Side-chain recognition between a minibinder and a glyoxalase

A tryptophan stood out at the binding site of this target, a glyoxalase from a bacterium of the FCB group. It occupied a loop beside strands bearing both leucines and charged residues. The binder was a helical miniprotein of 82 residues. All structures and binding outcomes described here were computed, not measured.

Target sequence: MGRVAHFEIVASDPQQAATFYNGVFGWEIRPWDGHGEYLLVLTGEDDEVPGINGAIVHRSQSPAGSVNLVDVVSLDTAMVRVAENGGTIVHTRTTVPGVGYVAYCRDPEGNAFGLIERSPTAS

Starting binder: GRRVTLEDLLRIAEEKYGAGSPIYRDIAVIYEAYGDDVNPRFLQRIHDLLSSDDEESYREARFHVKYMASPARGYLYLLRNQ

Predicted complex (target, then binder):
């Protein structure tokens, strides 16, 4: 069961945000499928420096704002565990095509975080 | 029509870049993790990009392959340790 392995940065202008992060850190940032409001982010090379990759998401498409996301094998199982441990499911199962399924949660302190089940068949 | 498979992607990556290339190795990881349970549109897109000879098509294919391969490595780890 998972590590923090993905992130979402929320922006009202994803392209401007992409220009900023590329300029500061050299992140490679491209649209997922020509769709300009969901941008995929590579922060480095896996075999050079350990790190995580993520996305830049338009503010209108983010129910929880900027979050870290934890990889899980089963979204349903993880959501049950979140609820059993005093967390809240803010928005269940959003499909990110070609990437997987995401749920948005809050811990008992109200801090937002996400869960991601990788599914390369997600559509 | 015949669907593009990950074996097709491995074949073209080997022919154009070699089995030791980063792109071949990342496609191999994706195949080990998921088999052919990958979005058919993704497979077709990568195949079309790798079939092109221009540098920008390769860079786009490389980007998307890296993006999928990274979590595929994590997924393999989780499956092996259940």
């Amino acid at each position: 069961m998972g590590r923090v392995a993905h992130f979402e940065i929320v922006a009202s202008d994803p392209q401007q945000a992409a220009t900023f992060y590329n300029g500061v850190f050299g992140w490679e940032i491209r649209p997922w499928d020509g769709h300009g409001e969901y941008l995929l982010v590579l922060t480095g090379e896996d075999d050079e420096v350990p790190g995580i990759n993520g996305a830049i998401v338009h503010r209108s498409q983010s129910p929880a704002g900027s979050v870290n996301l934890v990889d899980v094998v089963s979204l349903d199982t993880a959501m049950v565990r979140v609820a059993e441990n005093g967390g809240t499911i803010v928005h269940t199962r959003t499909t990110v095509p070609g990437v997987g399924y995401v749920a948005y949660c809050r811990d008992p302190e109200g801090n937002a975080f996400g869960l991601i089940e990788r599914s390369p068949t997600a559509s | 029509g015949r669907r593009v498979t990950l074996e097709d992607l491995l074949r073209i990556a080997e022919e154009k870049y070699g089995a030791g290339s980063p792109i071949y190795r990342d496609i191999a990881v994706i195949y080990e993790a998921y088999g052919d349970d990958v979005n058919p549109r993704f497979l077709q897109r990568i195949h079309d990009l790798l079939s092109s000879d221009d540098e920008e098509s390769y860079r786009e294919a490389r980007f998307h392959v890296k993006y999928m391969a990274s979590p595929a490595r994590g997924y393999l780890y989780l499956l092996r340790n259940q």

In the starting model, the binder's fourth helix laid Phe63 and Tyr67 across target Leu40 and Leu42, with His64 against the tryptophan, target Trp32. Each round tested swaps in the best binder so far, called the parent.

Round 1. Computationally, the binder carrying R41I bound comparably to the parent, which was kept. Arg41, on the binder's third helix, had only grazed target Ser123, and isoleucine found no lasting partner. There had apparently been little to lose.

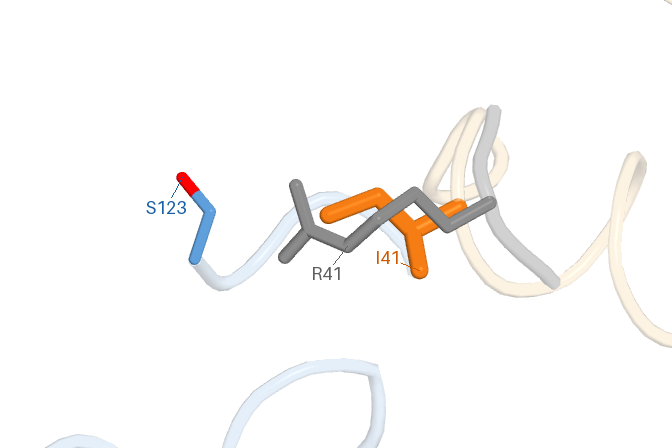
R41I near target Ser123, with the old side chain gray, the new one orange and target residues blue. The close-ups each come from a single predicted structure, whose polar contacts are dashed; the description keeps to bonds found in a majority of the models.

Round 2. Y34F, H64F and Y67F together gave a binder likely on par with the parent, and were not retained. Binder Phe34, on the second helix, still touched target Pro120, while Phe64 reached target Leu40 as well as Trp32. Phe67 stayed on the leucines but lacked the hydroxyl that had bonded to the backbone of target Gly54. Gains and losses may have cancelled.

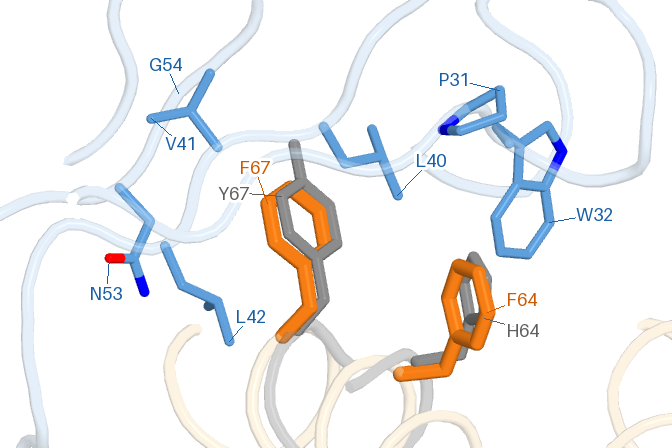
Y67F and H64F among target Trp32, Leu40, Leu42, Asn53 and Gly54.

Round 3. After Y34D, D37Q and Y67E, the binder was predicted to hold the target far more loosely, so the parent stood. No reliable complex emerged. Replacing rings with carboxylates beside target Pro120, Leu40 and Leu42 plausibly removed nonpolar contact, although no single swap could be blamed.

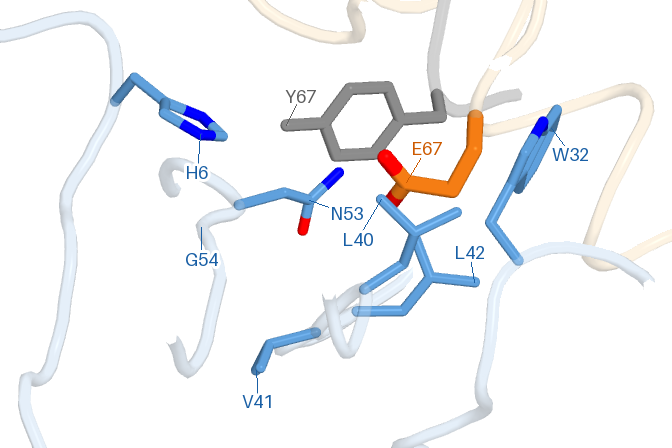
Y67E near target His6, Leu40, Leu42 and Gly54.

Round 4. Y34F, F63Y and P71S were predicted to make the binder bind worse, and were dropped. Again the model could not place the binder with confidence. Y34F had been tolerated in round 2, so suspicion fell on the other swaps: a hydroxyl added to the ring covering the target's strands, or a serine replacing the proline against target Arg118.

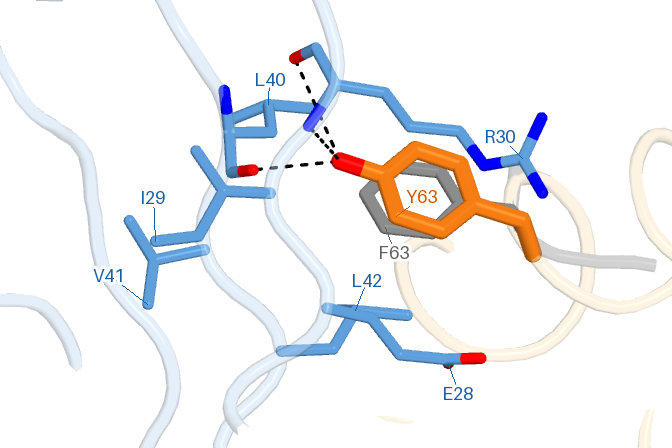
F63Y beside target Glu28, Ile29, Arg30, Leu40 and Leu42.

Round 5. With P71Q, the complex was expected to be more stable, and this binder became the parent. Pro71, in the fourth helix, had simply rested against target Arg118. Glutamine kept that contact, added a hydrogen bond involving backbone and reached target Val99. Its length and polarity probably suited this spot, and removing proline may also have relaxed the helix.

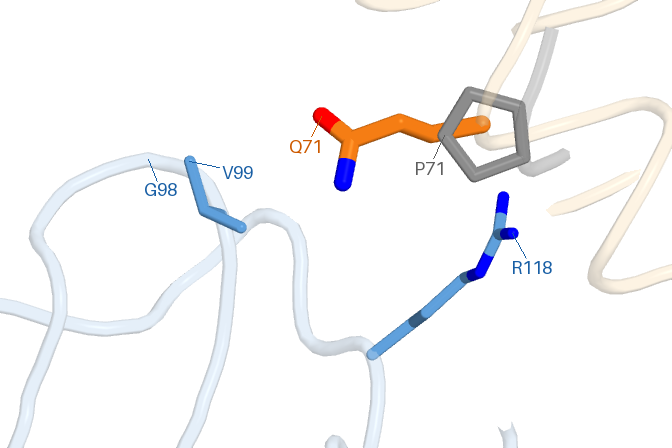
P71Q with target Gly98, Val99 and Arg118.

Round 6. Under N39L, R45M and H64F, the modelled interface became stronger, and all were carried forward. Leu39, in a binder loop, preserved the backbone hydrogen bond to target Pro120 and added contacts with Pro97, Gly98, Thr121 and Ser123. Met45 gave up the arginine's bond to the backbone of target Trp32, while Phe64 spread over that tryptophan, Arg30 and Leu40. Binder Arg41 now paired with target Asp33. Greater nonpolar coverage was a plausible cause, but no swap was isolated.

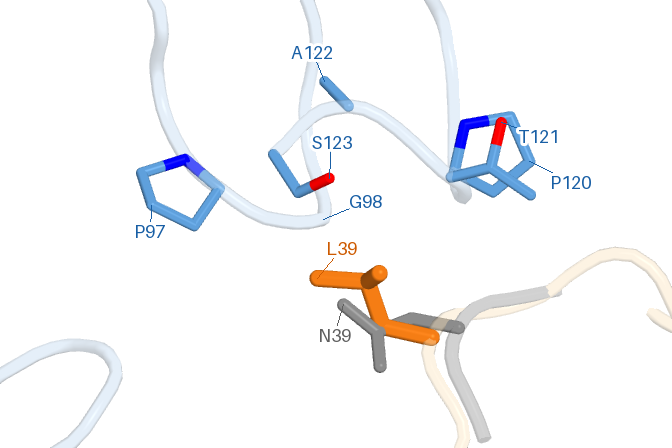
N39L among target Pro97, Gly98, Pro120, Thr121 and Ser123.

Round 7. In the computation, the binder carrying Y67F bound much as the parent did, and the tyrosine stayed. Phenylalanine lost a hydrogen bond to target His6 and contact with Val99, but still covered Leu40, Leu42 and Asn53. The ring seemed to matter more than its hydroxyl.

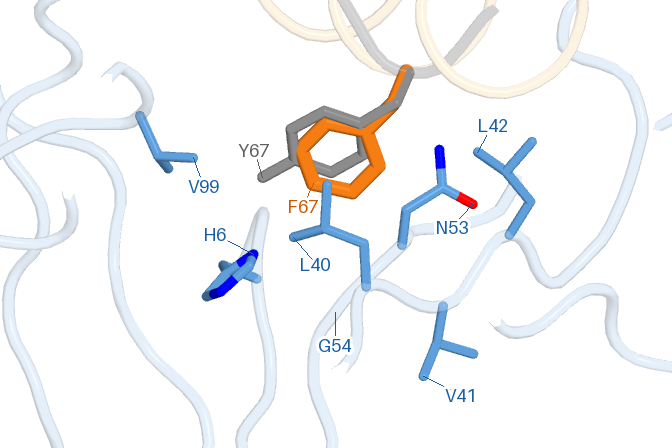
Y67F near target His6, Leu40, Leu42, Asn53 and Val99.

Round 8. L79H gave what was likely a better binder, and was adopted. Leu79, near the end of the fourth helix, had no consistent partner. Histidine touched target Val73, and neighboring binder Leu78 gained contact with target Val72, suggesting that the helix end had settled more closely against this loop.

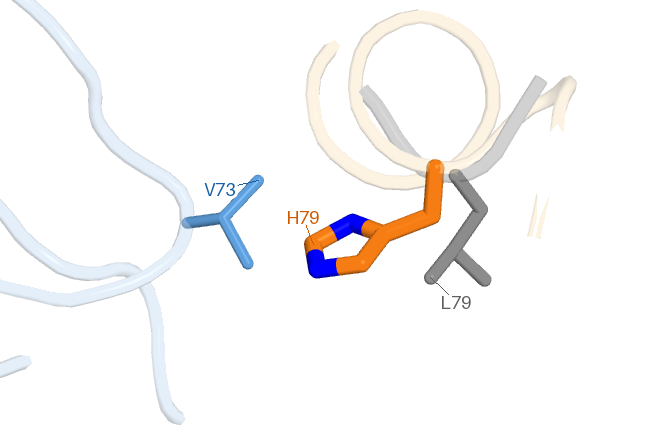
L79H beside target Val73.

Round 9. After D37T, V38P and G74A, the binder was expected to grip more loosely than the parent, and the swaps were discarded. Binder Ala74 gained contact with target Arg118, and Thr37 remained peripheral. However, Pro38 lost the valine's contact with target Pro120, and Leu39 lost its backbone bond there along with its hold on Pro97 and Gly98. Proline may have distorted the binder loop.

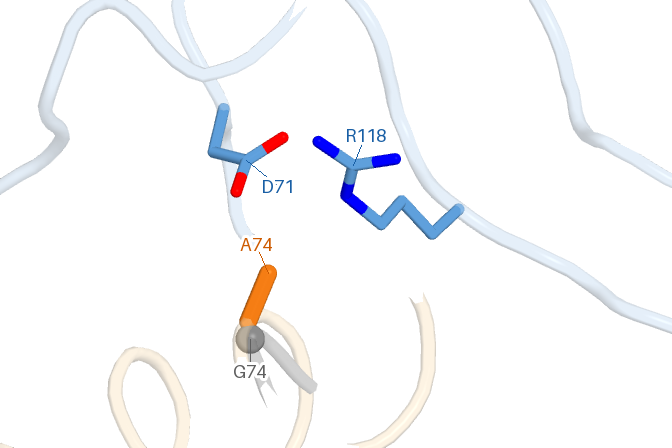
G74A near target Asp71 and Arg118.

Round 10. Q71N made no appreciable difference to predicted binding, and glutamine was kept. The shorter amide still touched target Arg118 and hydrogen-bonded to it, so either length appeared adequate.

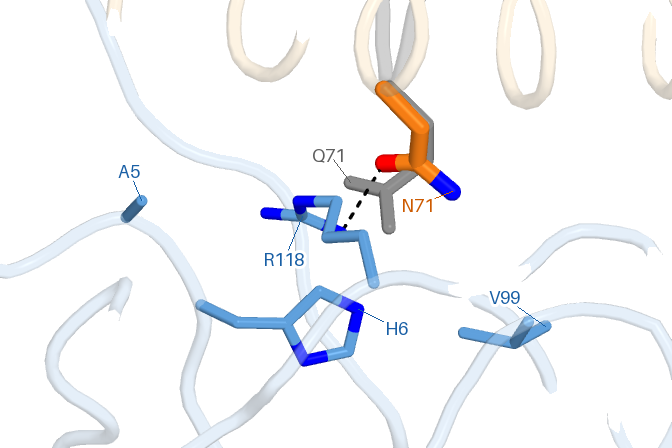
Q71N with target His6, Val99 and Arg118.

Round 11. With L39N, F63R and F64L, the complex was predicted to be far less stable, and the parent remained. No trustworthy binding geometry was found. The swaps removed the binder's rings from target Leu40 and Trp32 and introduced a positive charge where Phe63 had touched target Arg30, either of which could have been costly.

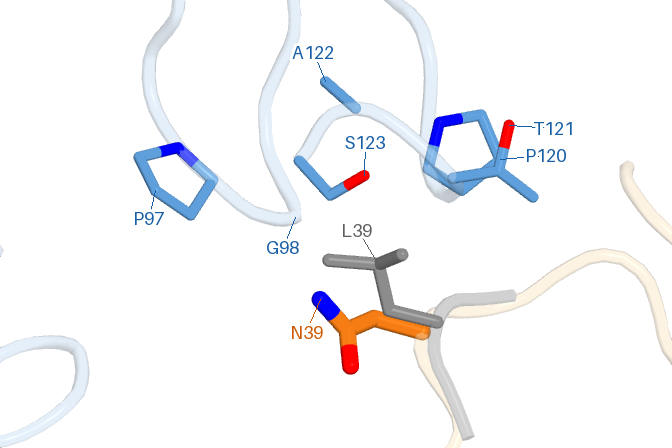
L39N near target Pro97, Gly98, Pro120 and Thr121.

Round 12. Under V29A, L39N and K66R, the computed interface became neither stronger nor weaker, and the parent was unchanged. Binder position 29 lay away from the target. Asn39 lost the leucine's packing but kept the backbone bond to target Pro120, while Arg66 maintained the lysine's salt bridges to target Glu28 and Glu45. This tolerance of L39N pointed to positions 63 and 64 as the likelier trouble in round 11.

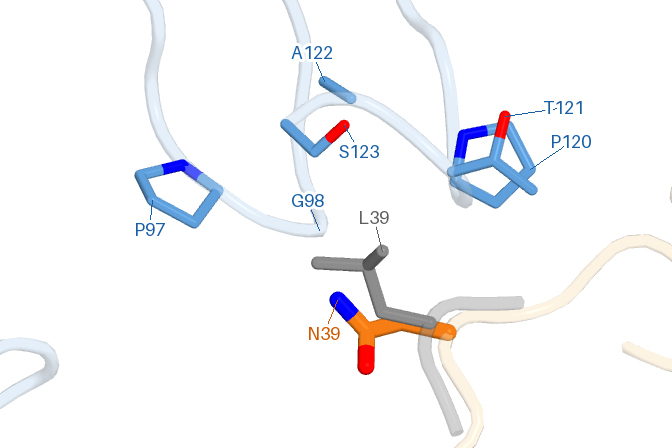
L39N alongside target Pro97, Gly98, Pro120 and Ser123.

Round 13. Computationally, the binder carrying F63D bound far less favorably than the parent, and was set aside. Phe63 had spanned target Glu28, Ile29, Arg30, Leu40 and Leu42. Aspartate formed a salt bridge with Arg30, but lost Ile29 and Leu40 and brought its negative charge close to Glu28. The ion pair apparently could not offset that repulsion and the missing ring.

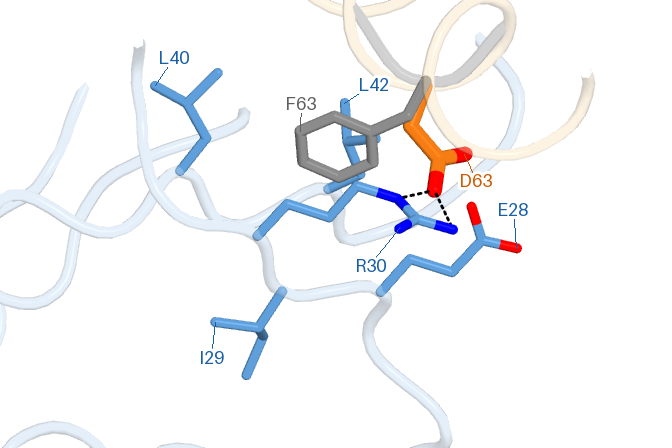
F63D among target Glu28, Ile29, Arg30, Leu40 and Leu42.

Round 14. K66R, Y67F and Y75W yielded a likely better binder, which became the parent. Binder Arg66 kept its salt bridges and also lay against target Glu45, while Phe67 stayed over the leucines. Trp75 rested on target Arg118, which tyrosine had scarcely reached, and a broad indole suits an arginine side chain. Because the other swaps had appeared in neutral rounds, Y75W was the likeliest contributor, though it was never tested alone.

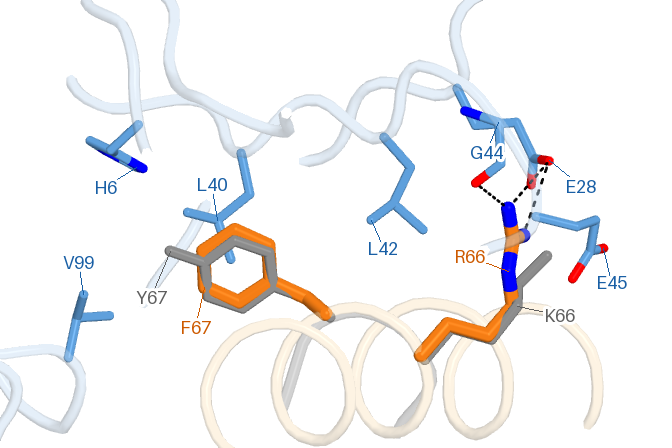
Y67F and K66R with target His6, Glu28, Leu40, Leu42 and Glu45.

Round 15. After L6I, the binder was predicted to hold on about as tightly as the parent, which was retained. Neither side chain at this position in the first helix engaged the target.

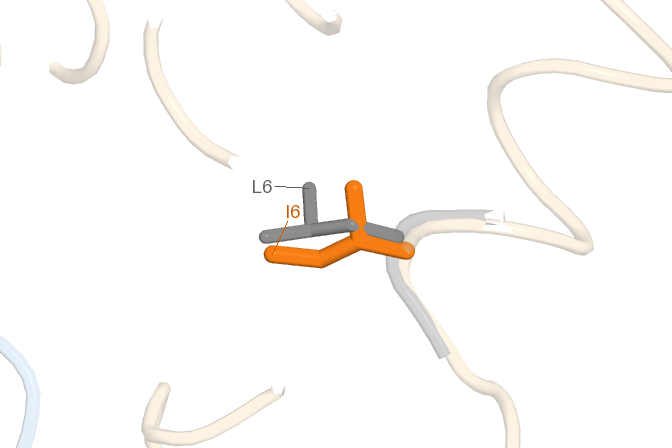
L6I, with no target residue near enough to draw.

Round 16. R62K, F67Y and Q71N were predicted to make the binder bind worse, and were not kept. Binder Lys62 lost the arginine's salt bridge to target Glu45. Tyr67 hydrogen-bonded to target His6, and Asn71 still bonded to target Arg118 but with less packing. Elsewhere, the binder's Arg66 lost its link to target Glu28, and its Ser70 the link to target Asp46. Since exchanges at 67 and 71 had been neutral singly, R62K may have unsettled this polar network.

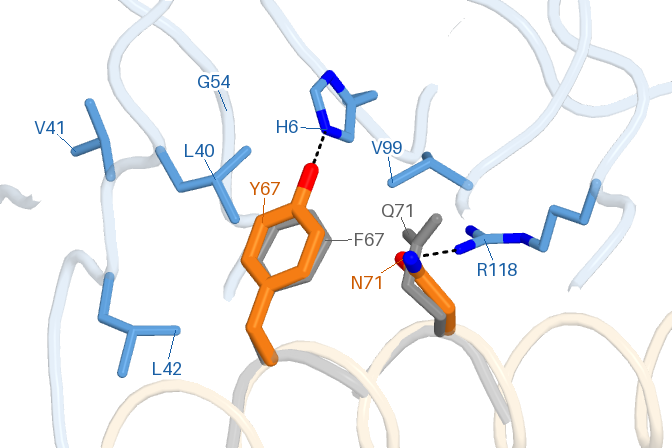
F67Y and Q71N near target His6, Leu40, Leu42, Val99 and Arg118.

The best design was the parent from round 14, carrying N39L, R45M, H64F, K66R, Y67F, P71Q, Y75W and L79H. It was predicted to bind far better than the start, through a confidently modelled interface.

Final binder: GRRVTLEDLLRIAEEKYGAGSPIYRDIAVIYEAYGDDVLPRFLQMIHDLLSSDDEESYREARFFVRFMASQARGWLYLHRNQ

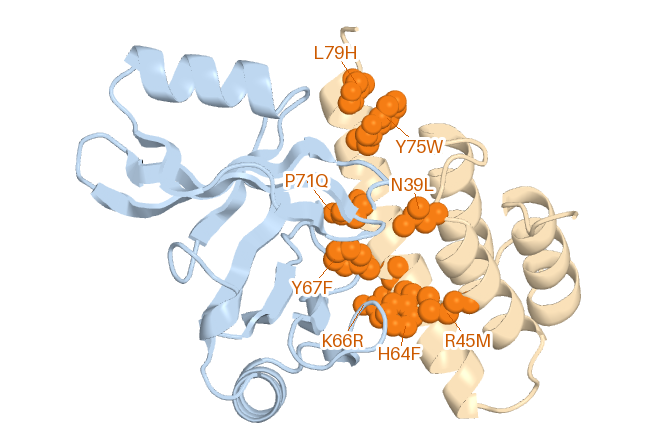
The final complex, with the target pale blue, the binder pale orange and side chains changed from the start as orange spheres.

The predictions favored an aromatic center: binder Phe63 across the target's strands, Phe64 against target Trp32, and phenylalanine or tyrosine at 67 over target Leu40 and Leu42. Around it, they favored positive side chains facing target Glu28, Glu45 and Asp46, with arginine at binder positions 62 and 73 and arginine or lysine at 66. Target Arg118 was well served by an amide at binder position 71 and probably by tryptophan at 75. Histidine was preferred to leucine at 79, although its contact with target Val73 did not persist in the final model. At binder position 39, the backbone bond to target Pro120 seemed more important than the side chain.

The clearest thing to avoid was aspartate at binder position 63. With less certainty, because they came in groups, the predictions also disfavored other replacements of Phe63, acids at 34 and 67, proline at 38 and lysine at 62.